# Reading a nanobody interface on RidA, change by change

The surface this nanobody covers on the bacterial enamine deaminase RidA is mostly helical. Small alanine and threonine side chains sit among leucines and longer polar or charged residues, and neighbouring loops complete the site. All structures and outcomes described here come from computation, not from experimental measurement.

Target sequence: MGDVRRELSNPPGVHPPQAHYSHVARAGQTLYISGQLAMDASGAVVGVGDARAQARQCYANLTAILAHYGGRLGHLVKTTTYITHWAYRPLVAAARDELFPAPPYPANTLVVVQGLAEPQFLVEIEGIAVLD

Starting nanobody sequence: QVQLVETGGGLVQPGGSLRLSCTASGFTFLDSLMNWVRQAPGKGLEWLSGIIVIVETKSYADSVKGRFTISRDNAKNTLYLQMNSLQPDDTAVYFCARGIVGPDNGGISKMDYWGQGTQVTVSS

The predicted pose of the binder on its target:
Amino acid sequence: MGDVRRELSNPPGVHPPQAHYSHVARAGQTLYISGQLAMDASGAVVGVGDARAQARQCYANLTAILAHYGGRLGHLVKTTTYITHWAYRPLVAAARDELFPAPPYPANTLVVVQGLAEPQFLVEIEGIAVLD
Amino acid sequence: QVQLVETGGGLVQPGGSLRLSCTASGFTFLDSLMNWVRQAPGKGLEWLSGIIVIVETKSYADSVKGRFTISRDNAKNTLYLQMNSLQPDDTAVYFCARGIVGPDNGGISKMDYWGQGTQVTVSS
Repeated sequence: MGDVRRELSNPPGVHPPQAHYSHVARAGQTLYISGQLAMDASGAVVGVGDARAQARQCYANLTAILAHYGGRLGHLVKTTTYITHWAYRPLVAAARDELFPAPPYPANTLVVVQGLAEPQFLVEIEGIAVLD
Repeated sequence: QVQLVETGGGLVQPGGSLRLSCTASGFTFLDSLMNWVRQAPGKGLEWLSGIIVIVETKSYADSVKGRFTISRDNAKNTLYLQMNSLQPDDTAVYFCARGIVGPDNGGISKMDYWGQGTQVTVSS
């Protein structure tokens, strides 16, 4: 194992961070990706009241981030999925099933929380990826 | 095996229209970033348009904005480029490519799969 280099970055194609954090920390081949919310690259909130649309936007943000490093959603090894109500679980699952239609699947944690950064956000998805 | 196959090129008169198609196979189309790029004779690659397939978020280079429209049909795993008001300097080989969406030449270098291209010729 050689030197581990740490790179903190905000890839293009996603909204700027909404506070003092980076979208990505890279250590060697591993990417630690901040939780993605239903905001498009312009910073607009999308899918208000629509957890499936919000999950799709979260995955779209993850896709754009991974592409900057030459990766794809298939490089995710772990996701953590935050929802604000248990009724959203099947909607988020439907979005995930579209994007991971065949095994192997990334590890996942799904948890219901009291709230996210703003009340209109119903879904947040963070990830860890290992690049080739 | 990833494949991207472009069709729809040909000869058109100035002011005419063409619709290009790019059929994708061997990967999950829905979670991809897809692009159209062209290469005019004797020129480098020029990024034209890109799309985040799952949410259909579209971007365009200034040179084609208002004249070209990117779209896709997820059921057919197909990317489209509708090209209107074509002029002689739109003559090029047109490629679809998978990778980062954006005008940056660094984005083009990060595209990992390319089609073989389809020739578009605009002349009288």

Numbering runs sequentially along each chain and follows no antibody scheme. In the nanobody's first binding loop, CDR1, Leu30 rests on target Glu98 and Leu99, Asp31 on target Leu73, and Leu33 on target Thr63 and Ala67. In CDR2, Ile54 and Val55 cover target Arg56 and Ala60. In CDR3, Arg98 and Asp112 meet target Arg72, while Ile100 and Lys110 engage the stretch at target Ala67 and His68.

Each variant is built on, and compared with, the best design so far, called the current lead.

## G107Q

Binder Gly107, in CDR3, has no lasting contact with the target. G107Q makes predicted binding weaker, so the starting design remains the current lead.

The variant cannot be placed on RidA with confidence, which leaves no contacts to interpret. Glycine allows unusual backbone angles, and the loop may need that freedom here.

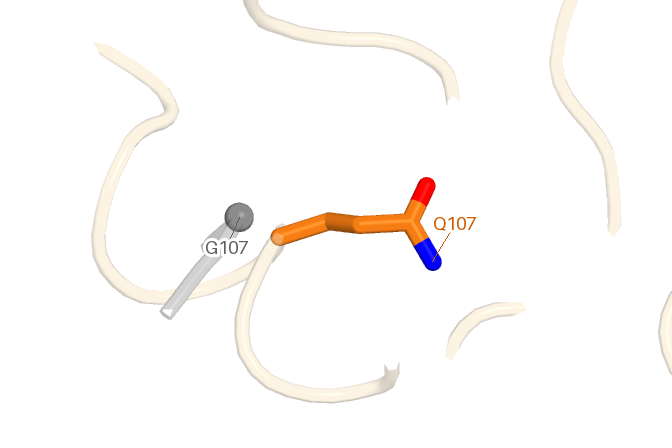
G107Q is shown with no target residue near enough to draw; close-ups use gray for the old side chain, orange for the new one and blue for target residues. In every panel, a dashed line is a polar contact in that particular model; a bond that most other predictions lack is treated as absent in the text.

## V55Y

Binder Val55 lies against target Arg56 and Ala60. Put simply, V55Y is predicted to make this binder stick less tightly, and valine stays.

No reliable binding arrangement emerges with tyrosine. Its ring is probably too large for a spot where compact valine sits close to the helix.

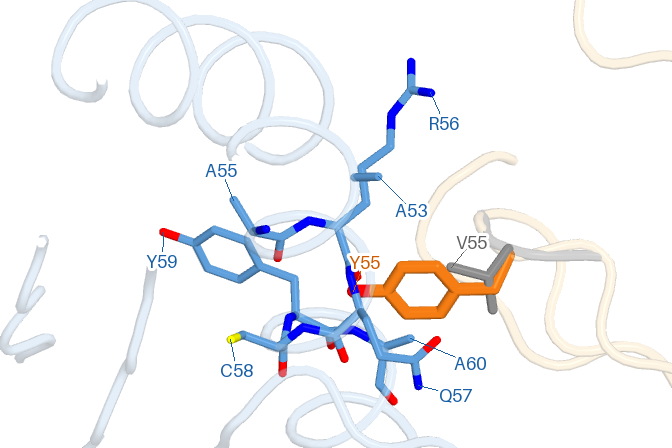
V55Y is overlaid on the earlier design's pose, near target Arg56, Gln57 and Ala60.

## V101F

Binder Val101, in CDR3, makes no consistent contact with RidA. The V101F variant is set against the current lead, and its computed binding is found to be superior. The change is carried forward.

Phe101 now rests on Gly13 in a target loop. Glycine leaves its backbone exposed, and the larger, flat ring plausibly reaches a surface that valine could not.

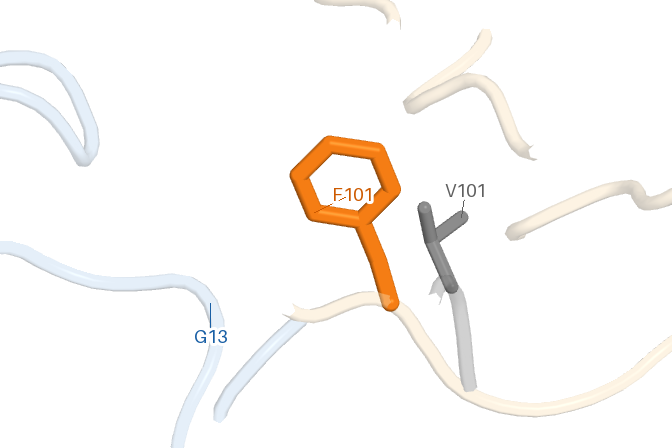
V101F is shown beside target Gly13.

## V55Y with Phe101 present

In the current lead, binder Val55 touches target Arg56, Gln57 and Ala60. The way I see it, V55Y is a large loss for predicted binding, and it is set aside.

Again the variant has no dependable placement on the target. Phe101 apparently cannot compensate for the likely crowding at CDR2.

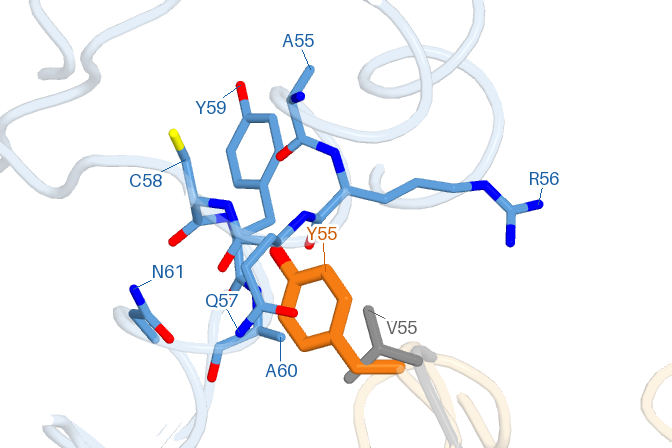
V55Y is superimposed on the earlier design's pose, along the target stretch from Ala55 to Asn61.

## E56D

Binder Glu56 follows Val55 in CDR2 and has no steady partner on the target. E56D: a better binder by prediction, and now the current lead.

Asp56 keeps the negative charge on a side chain one carbon shorter. It has no steady partner either, so the contacts do not explain the gain.

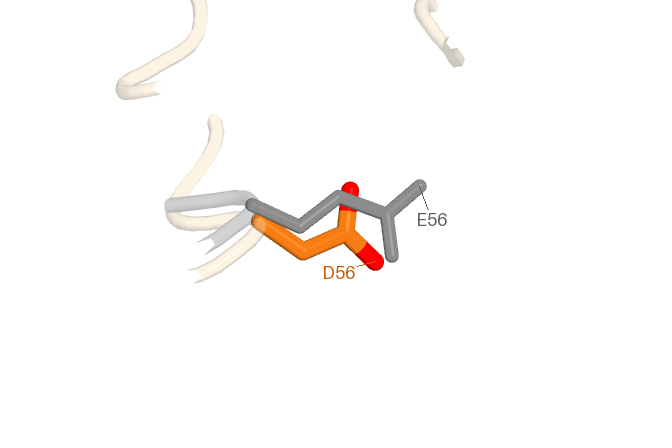
E56D is shown with no target residue close enough to draw.

## V55G

Binder Val55, here against target Arg56 and Ala60, gives up its side chain. Think of V55G as a major downgrade to modelled binding. Valine is retained.

The glycine variant settles into no trustworthy pose. Since both tyrosine and glycine fare poorly, this position seems to need enough bulk to cover the helix without crowding it.

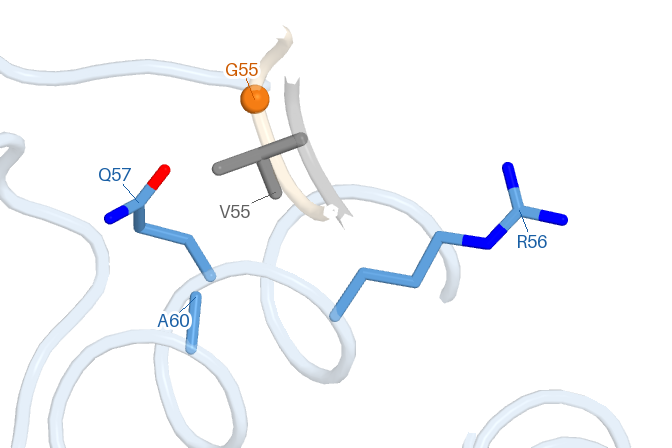
V55G is laid onto the earlier design's pose beside target Arg56, Gln57 and Ala60.

## S32G

Binder Ser32, in CDR1, only grazes target Arg72. S32G makes computed binding much weaker, so serine stays.

Gly32 holds no stable target contact. Binder Leu30 loses target Leu99, and binder Leu33 loses target Ala64, which binder Ile100 picks up. Serine may therefore matter mainly by keeping CDR1 in shape, a role that flexible glycine would fill less well.

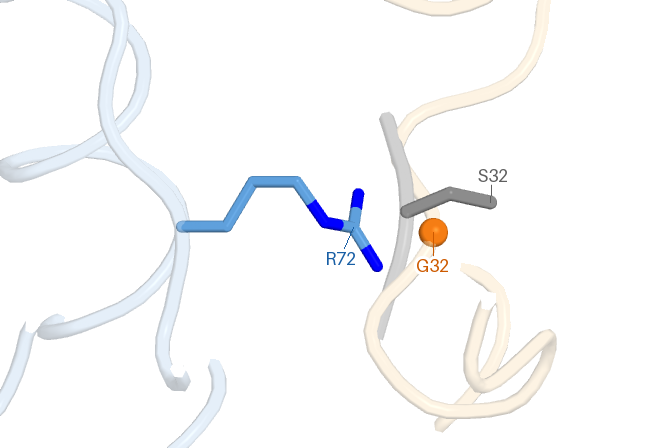
S32G is shown with target Arg72.

## T28R and L33I

Binder Thr28 hydrogen-bonds through its backbone to target Arg72, and binder Leu33 now sits on target Thr63 and Ala64. Put simply, T28R and L33I together are expected to make the binder stick more tightly. Both are carried forward.

Arg28 hydrogen-bonds to the backbone of target Leu99, Ile33 keeps leucine's partners, and binder Asp112 regains the salt bridge to target Arg72 seen in the starting design. The new hydrogen bond could help, as could isoleucine's different branching, but neither change can be credited alone.

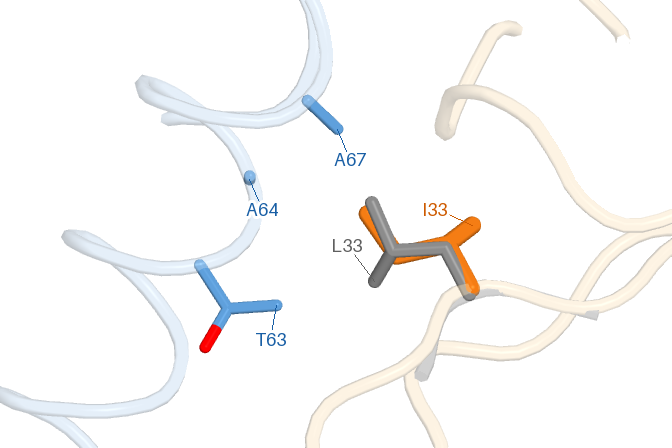
L33I is shown against target Thr63, Ala64 and Ala67.

## R28T and I100G

Binder Arg28 bonds to the backbone of target Leu99, while binder Ile100 covers target Ala67. When the variant with R28T and I100G is set against the current lead, its predicted binding is far inferior. Neither change is kept.

Thr28 leans on target Pro101 in place of the hydrogen bond, and Gly100 hardly reaches target Ala67. Binder Phe101 and Pro103 gain contact with target Pro12, and Phe101 takes over target Ala64 from binder Ile33. Removing the isoleucine side chain may let CDR3 shift unfavorably, though that effect cannot be separated from the change at position 28.

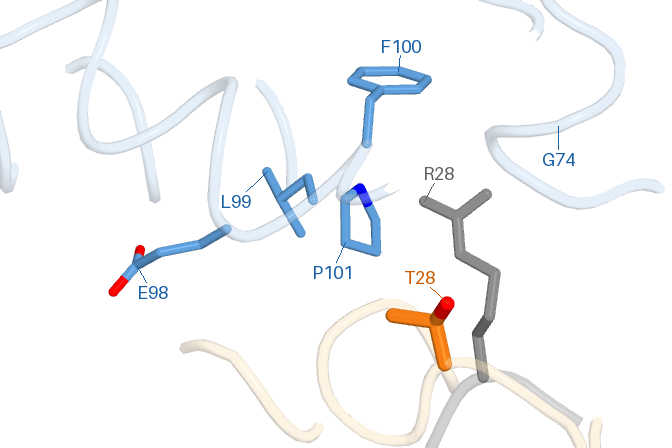
R28T is shown near target Gly74, Glu98, Leu99 and Pro101.

## I33W

Binder Ile33 fits against target Thr63 and Ala64. As I read the prediction, I33W is a heavy loss for binding, and isoleucine remains.

No convincing bound arrangement is found. Tryptophan's double ring probably needs more room than this part of the helix allows.

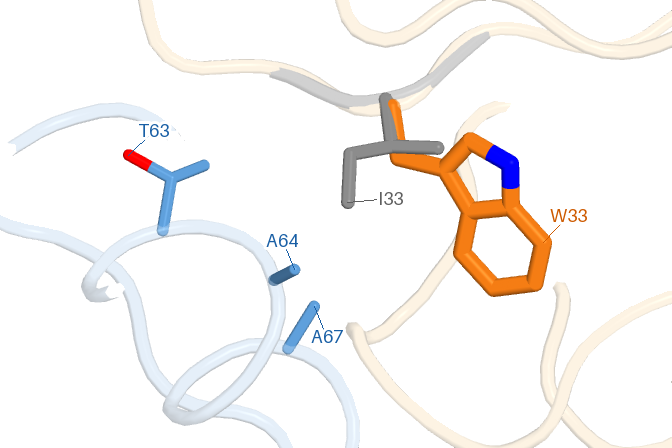
I33W is overlaid on the earlier design's pose with target Thr63, Ala64 and Ala67.

## R28N

Binder Arg28 reaches the backbone of target Leu99 with a hydrogen bond. R28N: a better binder in the computed comparison, and it becomes the current lead.

Asn28 preserves that bond. Binder Asp31 gains hydrogen bonds to target Thr63 and the backbone of target Leu73, although binder Leu30 loses touch with target Leu99. The shorter, neutral amide may let CDR1 settle where Asp31 is better placed.

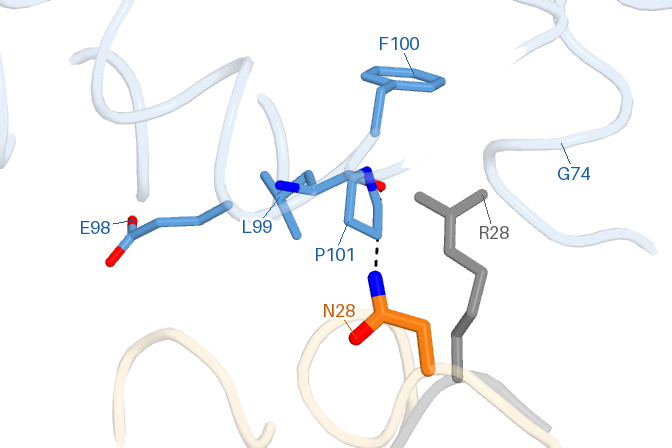
R28N is shown with target Gly74 and the stretch from Glu98 to Pro101.

## I33V

Binder Ile33, still on target Thr63 and Ala64, is trimmed by one carbon. Think of I33V as a downgrade to expected binding. The current lead is unchanged.

Val33 only brushes target Thr63, Ala64 and Ala67. Binder Asp31 loses its bond to target Thr63, and binder Phe101 loses a contact it had with target Ala41. Valine appears too short for this space, just as tryptophan appears too large.

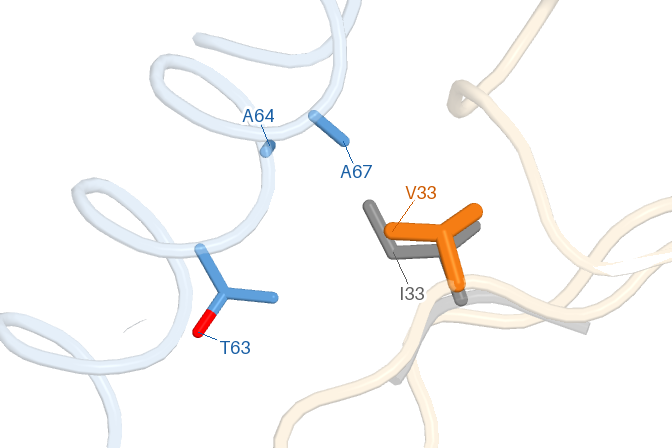
I33V is shown beside target Thr63, Ala64 and Ala67.

## R98D

Binder Arg98 lies against target Arg72, placing positive charges close together, and R98D reverses the binder's charge there. The change makes predicted binding much weaker and is dropped.

Asp98 does form a salt bridge with target Arg72, and binder Asn105 gains a hydrogen bond to target His68. However, binder Phe101 leaves target Gly13 and Ala41, and binder Asp31 loses its bond to target Leu73. Arginine's bulk may support the surrounding loops in a way that outweighs the charge pairing.

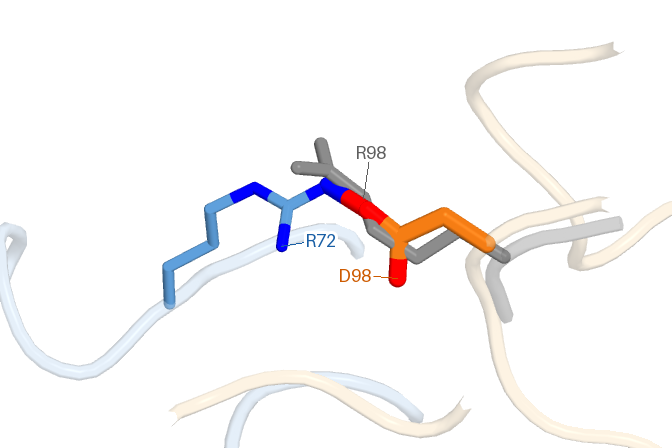
R98D is shown next to target Arg72.

## R98S

The same binder Arg98, alongside target Arg72, now becomes small and neutral. Put simply, R98S is modelled to make the binder stick less tightly, so arginine stays.

Ser98 hydrogen-bonds to target Arg72. Both replacements remove the like-charge pairing and add a polar bond, yet both fall behind, which suggests that the long side chain's packing matters more.

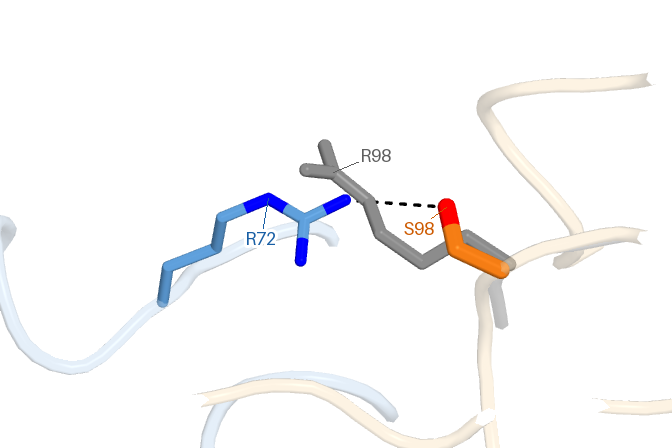
R98S is shown with target Arg72.

## K110G

Binder Lys110, in CDR3, rests against target His68. Set against the current lead, the K110G variant has inferior predicted binding, and lysine is kept.

Gly110 has no persistent target contact, and binder Phe101 loses target Ala41. Lysine's long hydrocarbon stem probably covers the histidine and helps steady CDR3.

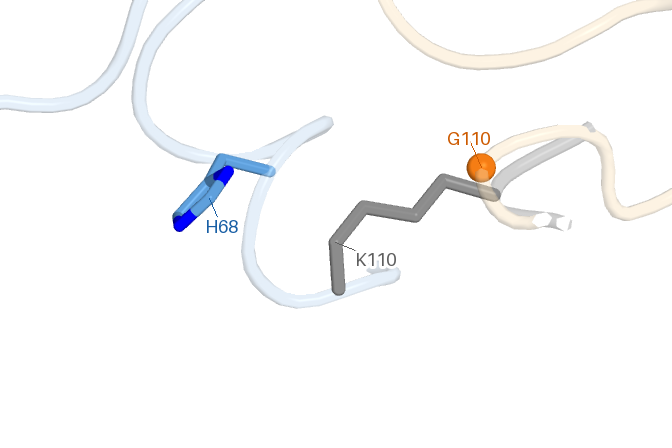
K110G is shown beside target His68.

## The design with T28N, L33I, E56D and V101F

The best design of the series is the R28N variant, which differs from the start by T28N, L33I, E56D and V101F. Its predicted binding is far better than the starting design's, and its interface is modelled with confidence.

Final sequence: QVQLVETGGGLVQPGGSLRLSCTASGFNFLDSIMNWVRQAPGKGLEWLSGIIVIVDTKSYADSVKGRFTISRDNAKNTLYLQMNSLQPDDTAVYFCARGIFGPDNGGISKMDYWGQGTQVTVSS

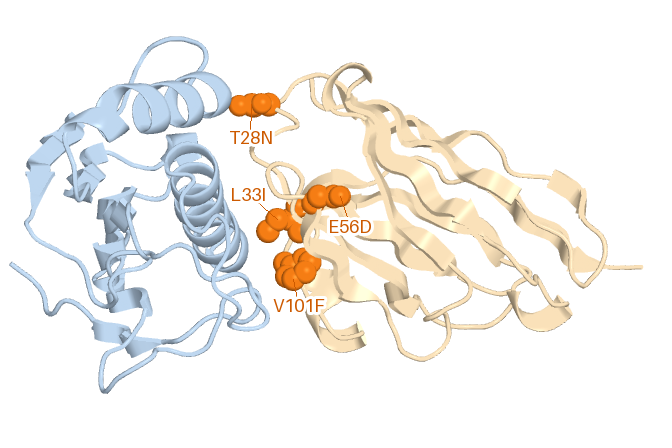
The whole final complex is shown with the target in pale blue, the binder in pale orange and the side chains that differ from the start as orange spheres.

## What this surface of RidA wants

The predictions favor medium-sized, branched hydrophobic side chains over the target's helical alanines. Binder Ile52, Ile54 and Val55 gather around target Ala60, binder Ile33 covers target Thr63 and Ala64, and binder Ile100 covers target Ala67. Size appears tightly constrained at binder positions 33 and 55, whereas position 101 benefits from an aromatic ring that reaches target Gly13 and Ala41.

Around this core, the favored design uses short polar groups for hydrogen bonds: binder Asn28 to the backbone of target Leu99, and binder Asp31 to target Thr63 and Leu73. It keeps Arg98 and the salt-bridging Asp112 at target Arg72, and the long Lys110 at target His68. Aspartate is preferred to glutamate at binder position 56, for reasons the contacts do not show.

The predictions argue against large rings or smaller side chains at binder positions 33 and 55, against glycine at 32 or 110, and against glutamine in place of Gly107. Glycine at 100 is also suspect, though it appears only alongside another change. They also favor keeping binder Arg98 despite its positive neighbour, since a new salt bridge or hydrogen bond there does not make up for replacing it.